The surface that this nanobody covered on its target, a bacterial anti-sigma factor antagonist, was mostly helical, with some loop residues alongside. It combined small residues that left the backbone accessible, exposed leucines and isoleucines, and several positively charged side chains. All structures and changes in binding described here were computed, and none was measured in an experiment.

Target sequence: MNLYTEYSSDRKQFIIRVKGKFDFSMVQEFRQAYSEIGEEPSIIVIDFRETEYIDSAALGMLLNMRKAIAPTKRTIQLINCRPEIRKILDISRFDKLFQID

Starting nanobody sequence: QVQLVETGGGLVQPGGSLRLSCTASGFTEIFLLAYWVRQAPGKGLEWLSGIIIAGDRPSYARSVKGRFTISRDNAKNTLYLQMNSLQPDDTAVYFCVKYYFDEDELESYEYWGQGTQVTVSS

The predicted pose of the binder on its target:
């Protein structure tokens, strides 16, 4: 399993950790991860610390997640991006749609 | 209203080539991402290729890498898929998908074309 989920100790954050290649092969795992988010978290965190690769399919998956959870008005943070991945997010204007740290 | 129209499908012999086109009408502004996906009879959707518009960064599914090439013509607001070395397994309805980002409302929108049939048969 290359995708892990957990709540923060105060349950205000729901964290999705992505390991390896974040591409279309993870589409079902990723959808399952965010489809099960309860009402408690106000912050959704995607942690890319162990992510080695991201492509256009992955960007679409992030946009689809954002749309799916938009009715609950939650903040979505993308964290621990390696420089190569951060560059992809920046040129795609994802800093306008996501909080990138 | 944004509408995406695919063209270029048809019947082709194994080993042949086709070039699919996807033109957006009613909208000339920036799309963030564009994809080609396909659906073979009785199967789910298969992502084939995508491009990050601003960076011109193409990517490909393993099943089509080396045979298919995604490209775009900004002046014509058109996305292309050049398909070479086609085999019977490539028979499917091919869809283009584009994501538009509305910077004023901070929203993204997903648009699909109607699809174009590609049939590879001897």
């Amino acid at each position: 399993m290359n995708l892990y989920t957990e709540y923060s100790s105060d349950r205000k954050q729901f964290i999705i950790r992505v390991k390896g290649k974040f591409d279309f092969s993870m589409v079902q795992e990723f959808r399952q991860a965010y489809s099960e988010i309860g009402e408690e978290p106000s912050i959704i965190v995607i942690d890319f610390r162990e992510t080695e690769y991201i492509d256009s399919a992955a960007l679409g998956m992030l946009l689809n997640m954002r749309k799916a959870i938009a009715p609950t008005k939650r903040t979505i943070q993308l964290i621990n991006c390696r420089p190569e991945i951060r560059k992809i997010l920046d040129i795609s204007r994802f800093d306008k749609l996501f909080q990138i740290d | 209203q944004v509408q995406l129209v695919e063209t270029g499908g048809g019947l082709v012999q194994p080993g042949g080539s086709l070039r699919l086109s996807c033109t957006a009408s009613g909208f000339t502004e920036i799309f963030l991402l564009a994809y080609w996906v396909r659906q073979a009879p009785g199967k789910g959707l298969e992502w084939l290729s995508g491009i990050i518009i601003a960076g011109d960064r193409p990517s490909y599914a393993r099943s089509v890498k080396g045979r298919f090439t995604i490209s775009r013509d900004n002046a014509k607001n058109t996305l292309y898929l050049q398909m070479n070395s086609l085999q019977p397994d490539d028979t499917a309805v091919y869809f283009c998908v584009k994501y538009y980002f509305d910077e004023d409302e901070l929203e993204s929108y997903e648009y699909w074309g109607q699809g174009t049939q590609v049939t590879v048969s001897s």

Residues are numbered sequentially along each chain, not by an antibody scheme. In the starting model, the binder's CDR1 and CDR2 loops met the target around S56, L59 and G60, while its framework residue W47 rested on target F24 and A57. CDR3 reached from target L63, N64 and R66 across to R93, K96 and L97. Each round altered the best design so far, called the parent sequence, and was judged against it.

Round 1 made two changes in CDR3, Y99→G and E103→G, and as a result predicted affinity decreased. Binder Y99 had packed against target L63 and hydrogen-bonded to N64, while binder E103 had formed a salt bridge with target R93. The variant could not be placed on the target with confidence, so its contacts were unknown. Glycine removes a side chain and loosens the backbone, and either effect, at either position, could have been responsible.

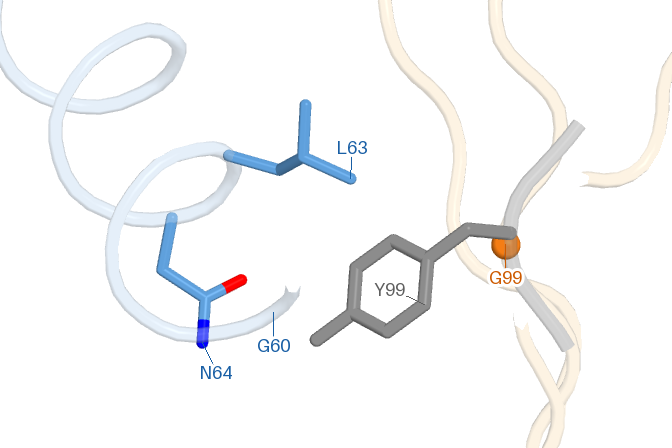
Binder change Y99→G beside target G60, L63 and N64, with the old side chain in gray, the new residue in orange and the target's residues in blue. Each close-up shows one of several predicted models, with close polar atoms joined by dashes; only those that persist from model to model count as bonds in the text.

What L106→S did in round 2, basically, was leave predicted binding about as it was. This CDR3 leucine had hydrogen-bonded to target R66 through its backbone, and serine kept that bond. A main-chain contact does not require a particular side chain, which probably explained the tolerance. With no clear gain, the change was not kept.

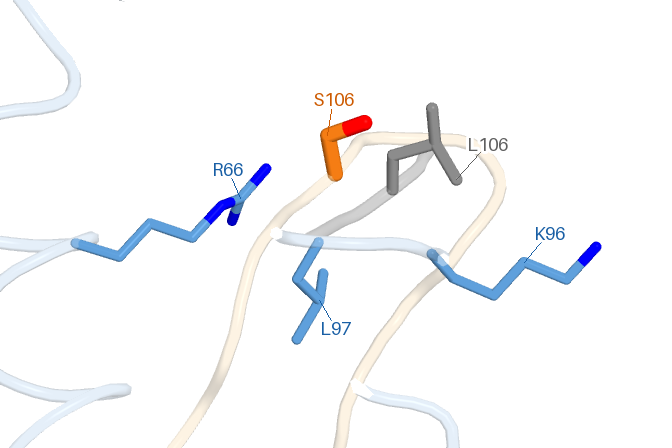
Binder change L106→S with target R66, K96 and L97.

The changes in round 3 were L33→Y and L106→A, and the binder's predicted hold on the target was looser. In CDR1, L33 had lain against target L59, while binder L106 had made its backbone bond to target R66. No reliable pose emerged for the variant. Since position 106 had accepted serine, suspicion fell on the bulky tyrosine at a leucine-to-leucine contact, although neither change was tested alone.

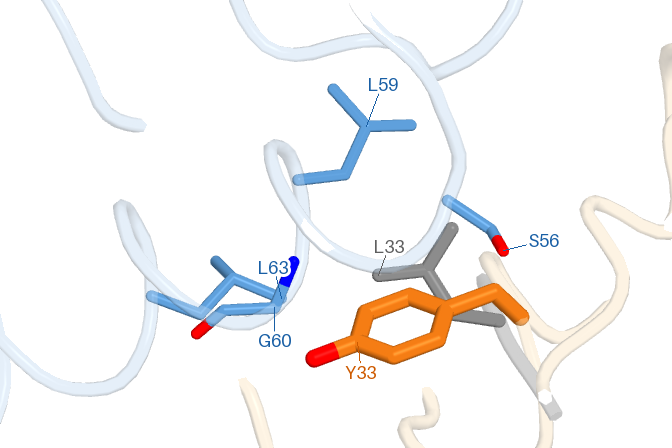
Binder change L33→Y with target S56, L59, G60 and L63.

Carrying L32→Y and I52→K, the modelled complex of round 4 appeared less stable than that of the parent sequence. Binder L32, in CDR1, had leaned on target R93, and binder I52, in CDR2, had covered target S56 and L59. Where the new side chains would sit remained uncertain. Lysine may have brought a charge onto a largely nonpolar patch, but the larger ring at position 32 could also have contributed.

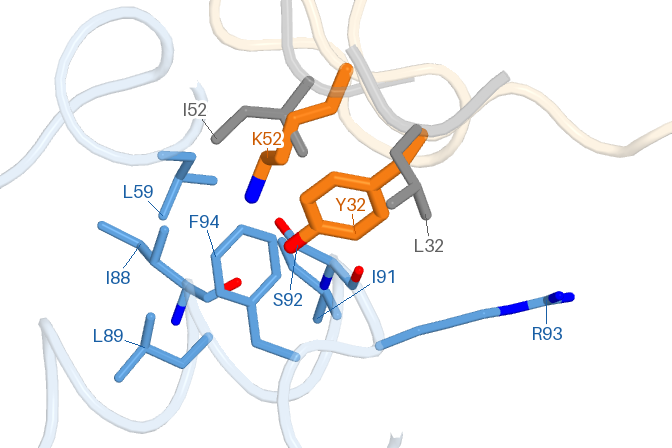
Binder changes L32→Y and I52→K, laid onto the parent sequence's pose, with target residues including L59, I88, I91 and R93.

In the models of round 5, the variant with I52→V and E110→D bound less favorably than the parent sequence. Each change shortened a side chain by one carbon. Binder I52 had packed against target S56 and L59, whereas E110 in CDR3 had only grazed target N64 and K67. Lost packing at position 52 seemed the likelier cause, though the variant gave no dependable structure in which to check.

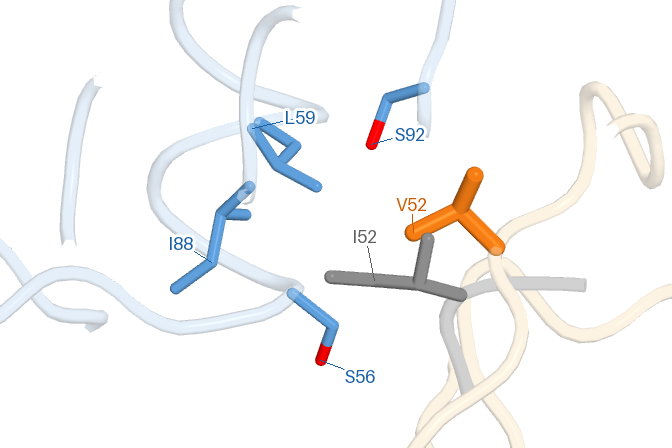
Binder change I52→V with target S56, L59, I88 and S92.

When introduced together in round 6, G50→L and F101→M impaired predicted binding. G50 in CDR2 had just brushed target S56, and F101 in CDR3 had rested on target K96 and L97. The variant's position on the target was unresolved. Leucine may have been too large for the space left by glycine, and the effect of methionine could not be separated from it.

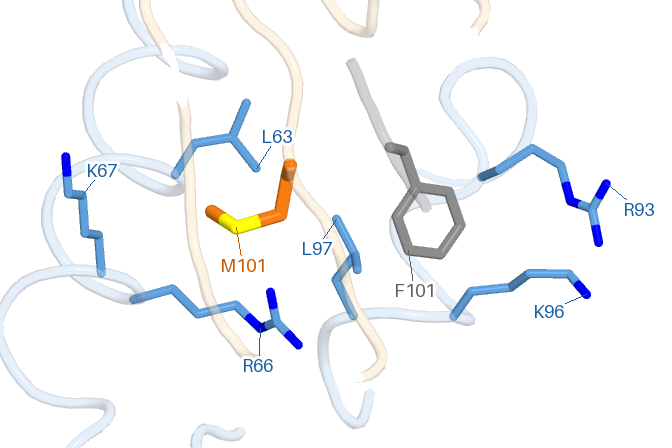
Binder change F101→M with target residues including L63, R93, K96 and L97.

As a result of Y35→V in round 7, computed affinity fell. This CDR1 tyrosine had packed against target G60 and hydrogen-bonded to the backbone of S56 and G60. A glycine in a helix leaves a flat spot where a ring can approach the main chain. Valine, short and without a hydroxyl, presumably could neither cover that spot nor make the bonds, and it yielded no trustworthy pose.

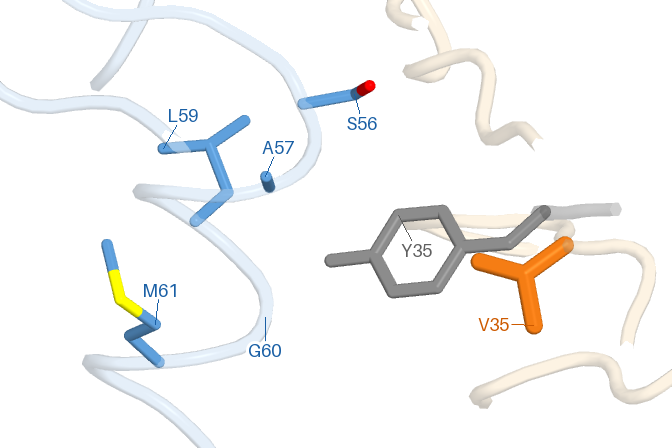
Binder change Y35→V with target S56, A57, L59, G60 and M61.

What Y35→S and S59→K did in round 8 was reduce predicted binding. Besides removing the tyrosine from target G60, the pair replaced binder S59, a CDR2 residue that had touched target D55 and hydrogen-bonded to S56. The model could not settle on a bound arrangement. Serine at position 35 kept a hydroxyl but probably lacked the reach, and any attraction between the new lysine and target D55 was evidently not enough.

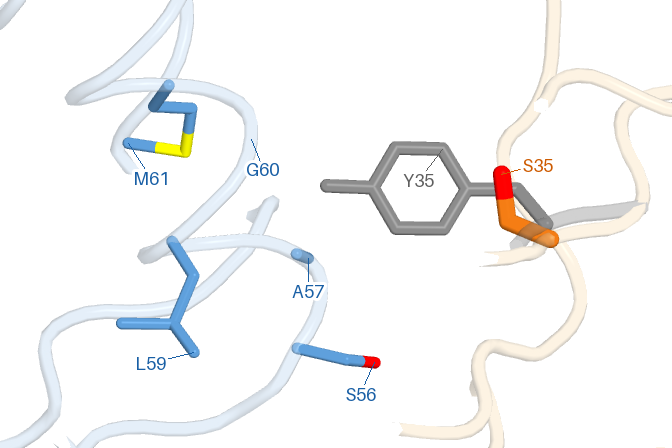
Binder change Y35→S, laid onto the parent sequence's pose, with target residues including S56, A57 and G60.

The change in round 9 was G50→A, and its predicted effect was a looser hold on the target. The binder's glycine had made only glancing contact with target S56, yet adding a single methyl group left the complex poorly defined. That contact alone did not explain the loss. There may have been no room for a side chain, or the binder's local structure may have depended on glycine.

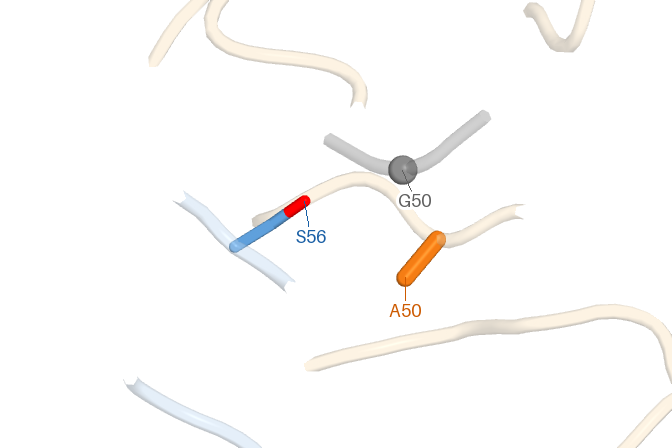
Binder change G50→A with target S56.

With I52→T in round 10, the computed complex appeared less stable than that of the parent sequence. Threonine branches as isoleucine does, but it is shorter and polar. Its contacts could not be read reliably, but it probably covered target S56 and L59 less well. This single change showed that position 52 mattered in its own right, which the earlier pairs had only suggested.

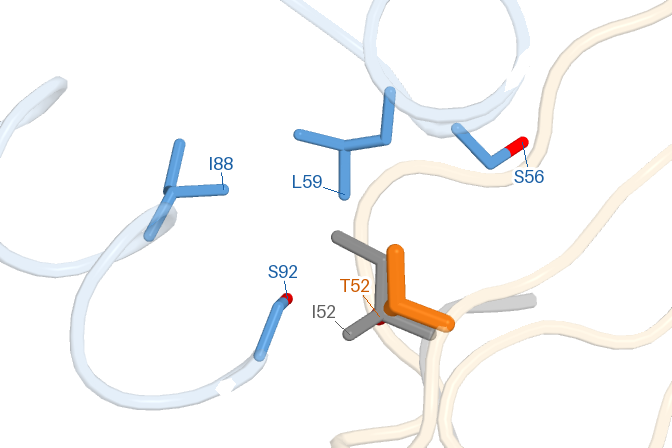
Binder change I52→T with target S56, L59, I88 and S92.

In round 11, the F101→D variant was modelled as binding less favorably than the parent sequence. The binder's phenylalanine had lain against target K96 and L97, and with aspartate there was no convincing placement. An acid might seem a natural partner for the nearby target R93 and K96. However, those side chains have long hydrocarbon stems, and together with L97 they probably offered a surface better suited to nonpolar packing.

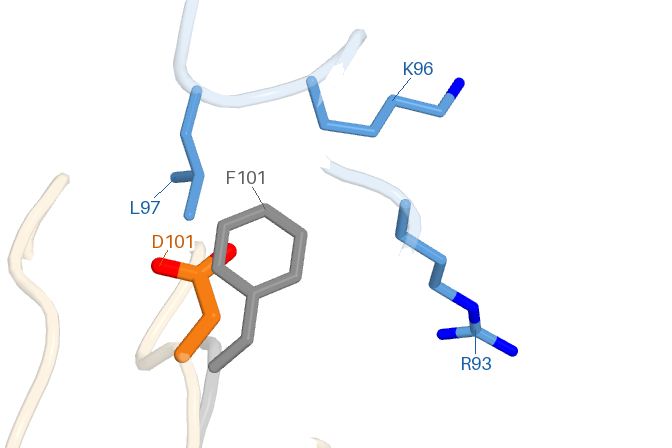
Binder change F101→D, laid onto the parent sequence's pose, with target R93, K96 and L97.

Introduced into the binder in round 12, Y35→A and E107→I weakened predicted binding. Alanine could not supply the tyrosine's hydrogen bonds to the target backbone at S56 and G60, nor could isoleucine replace the salt bridge from E107 in CDR3 to target R66. The resulting structure was uncertain, and the loss could not be divided between the changes.

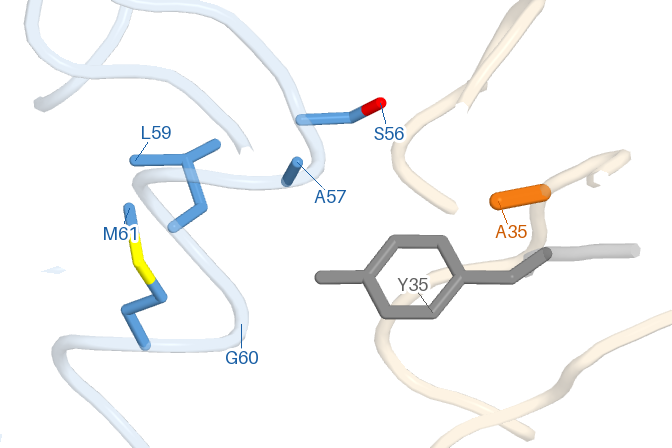
Binder change Y35→A with target S56, A57, L59, G60 and M61.

Round 13 combined G50→M with Y99→I, and expected affinity dropped as a result. Methionine added a long side chain near target S56, where even alanine had been unfavorable. Isoleucine stayed hydrophobic, as target L63 might suit, but lacked the hydroxyl for a bond to target N64. Both were plausible causes, and no firm pose was available to distinguish them.

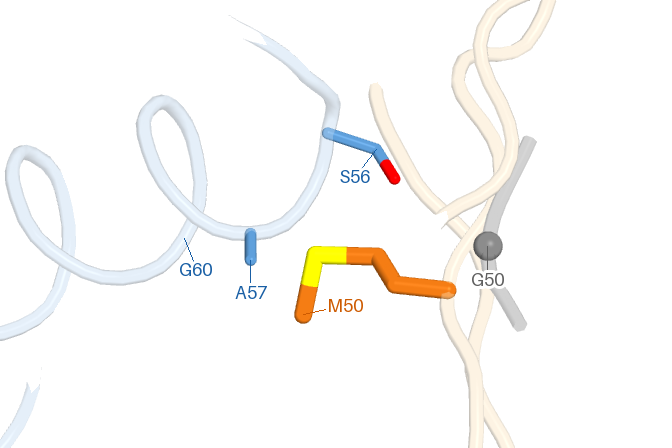
Binder change G50→M with target S56, A57 and G60.

In round 14, what E107→Y did was lower predicted binding. The binder's glutamate had paired with target R66, and the tyrosine variant could not be positioned with any assurance. Although an aromatic ring can stack against arginine, this single change suggested that the negative charge served better here.

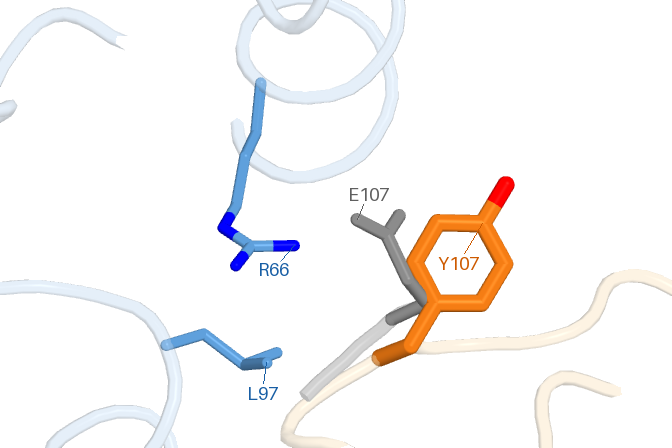
Binder change E107→Y with target R66 and L97.

Round 15 brought Y35→E and I52→H, and the modelled hold on the target loosened. The original binder residues had together covered target S56, L59 and G60, while the contacts of their replacements stayed undetermined. Both positions had already proved sensitive alone. A charged glutamate and a polar histidine were probably poor matches for a stretch of helix offering little to repay their loss of water.

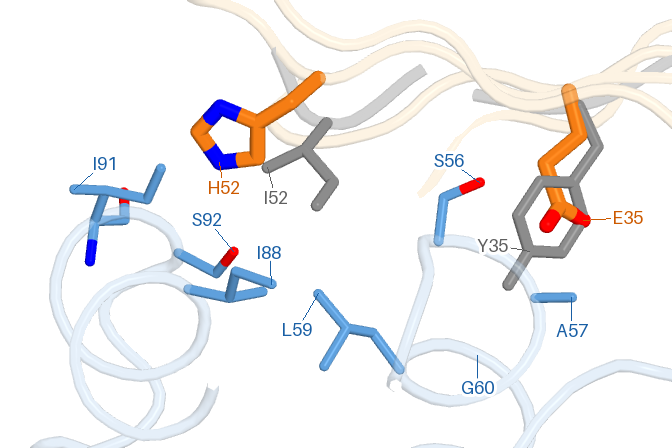
Binder changes I52→H and Y35→E, laid onto the parent sequence's pose, with target residues including S56, L59, G60 and I88.

Carrying Y99→A, the complex in round 16 was predicted to be less stable than that of the parent sequence. Alanine removed both the ring that had met target L63 and the hydroxyl available to N64, and no clear binding mode remained. This isolated binder Y99 as important, without showing whether its packing or its hydrogen bond counted for more.

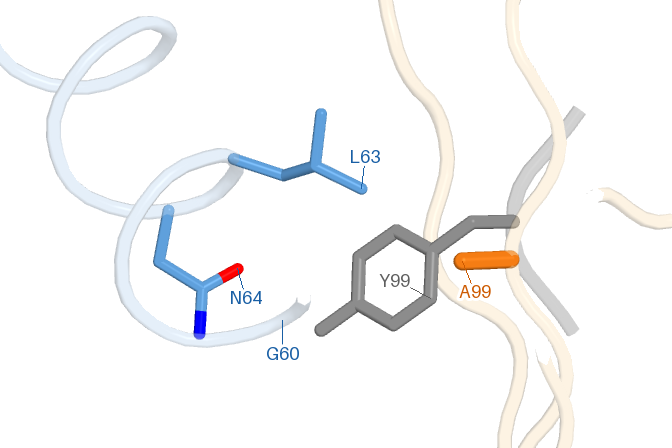
Binder change Y99→A with target G60, L63 and N64.

In the models of round 17, the F101→L variant bound far more favorably than the parent sequence. Leucine kept the packing against target K96 and L97 and also engaged R93. Further along CDR3, the backbone of binder S108 gained a hydrogen bond to target K67. Unlike aspartate, leucine preserved the nonpolar character of the position, and its smaller, branched shape may have let the loop settle better than the flat ring had. This variant became the parent sequence.

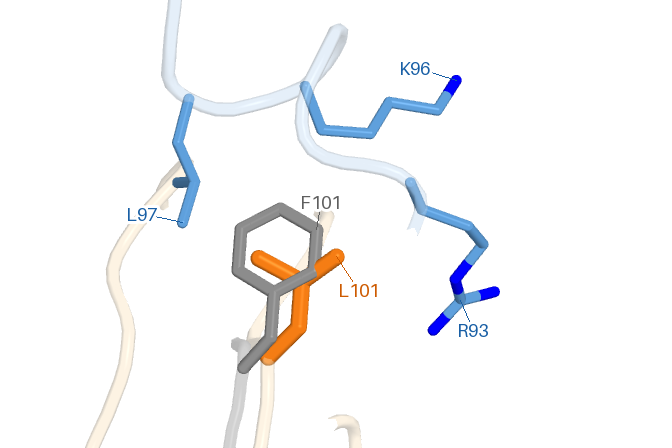
Binder change F101→L with target R93, K96 and L97.

When added in round 18, G55→L and D104→E improved predicted binding. In CDR2, G55 had scarcely reached target I91, whereas leucine packed against both I88 and I91. Nearby, binder A54 gained contact with target I91, and binder I52 with target D55. Binder R57 exchanged its packing against target I88 for a hydrogen bond to the backbone of target I54. Position 104 in CDR3 had no steady contact before or after, so covering the target's exposed isoleucines was the likelier source of the gain, though it was not tested alone. Both changes were carried forward.

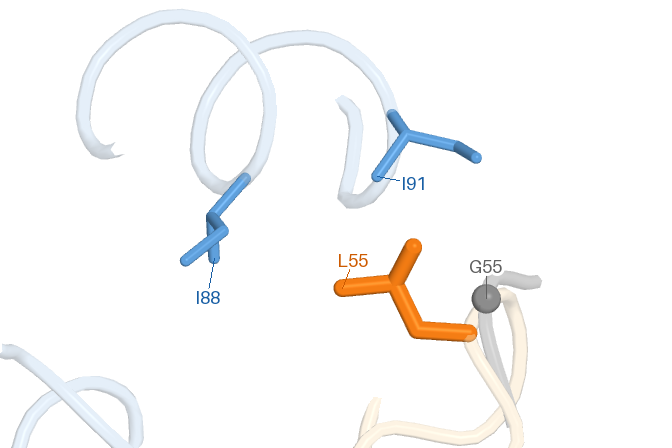
Binder change G55→L with target I88 and I91.

As a result of E29→G and D56→N in round 19, predicted affinity increased. Neither binder position, 29 in CDR1 or 56 in CDR2, touched the target consistently before or after, so direct contacts did not explain the gain. Elsewhere, binder L32 regained the contact with target R93 seen in the starting model, binder Y35 packed against target A57, and binder Y99 against target G60. Removing the negative charges or freeing the CDR1 backbone may have altered how the loops sat. Both changes were kept.

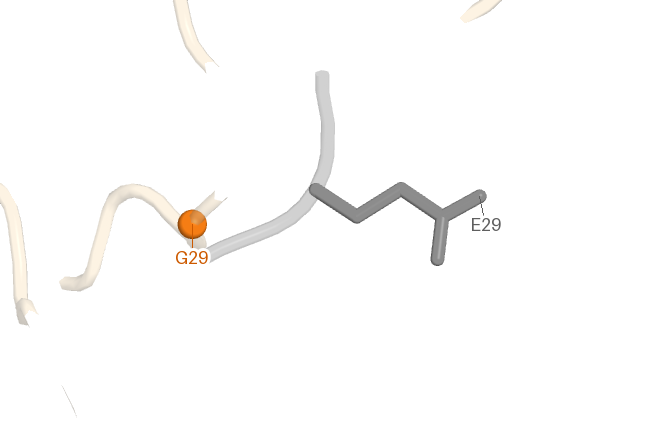
Binder change E29→G, with the old binder laid onto the new pose and no target residue near enough to be drawn.

The best design overall was that of round 19, which carried E29→G, G55→L, D56→N, F101→L and D104→E. It was predicted to bind far better than the starting nanobody, and its interface was modelled with confidence.

Its sequence: QVQLVETGGGLVQPGGSLRLSCTASGFTGIFLLAYWVRQAPGKGLEWLSGIIIALNRPSYARSVKGRFTISRDNAKNTLYLQMNSLQPDDTAVYFCVKYYLDEEELESYEYWGQGTQVTVSS

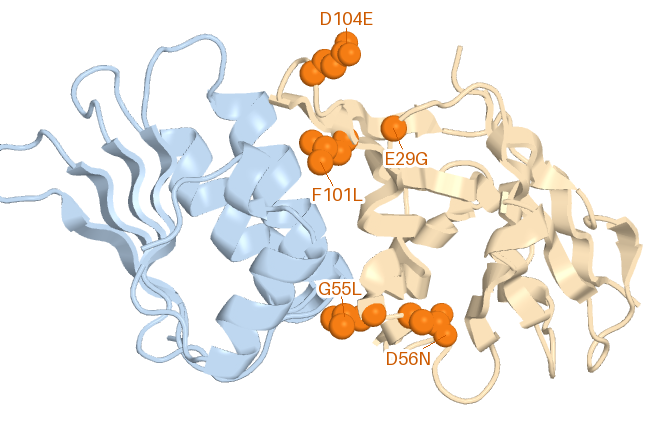
The whole final complex, with the target in pale blue, the binder in pale orange and the side chains that differ from the start as orange spheres.

Taken together, the predictions favored a binder with tyrosines at positions 35 and 99, combining ring packing with hydrogen bonds along the target helix from S56 to N64. Around them they favored branched hydrophobic side chains: isoleucine at 52 against target L59, leucine at 101 against target R93, K96 and L97, and, on the evidence of paired changes, leucines at 33 and 55 against target L59 and the I88 and I91 patch, respectively. Glutamate at binder position 107 suited target R66 and K67. Binder E103 likewise paired with target R93, although it was never changed alone, and binder position 106 accepted serine while keeping its backbone bond.

The predictions disfavored replacing either tyrosine, adding a side chain at binder G50, shortening position 52 or making it polar, and removing the charge at 107. At position 101 they ranked leucine well above phenylalanine and aspartate below it, so nearby positive charges on the target were not enough to make an acid favorable where the surface appeared to call for nonpolar packing.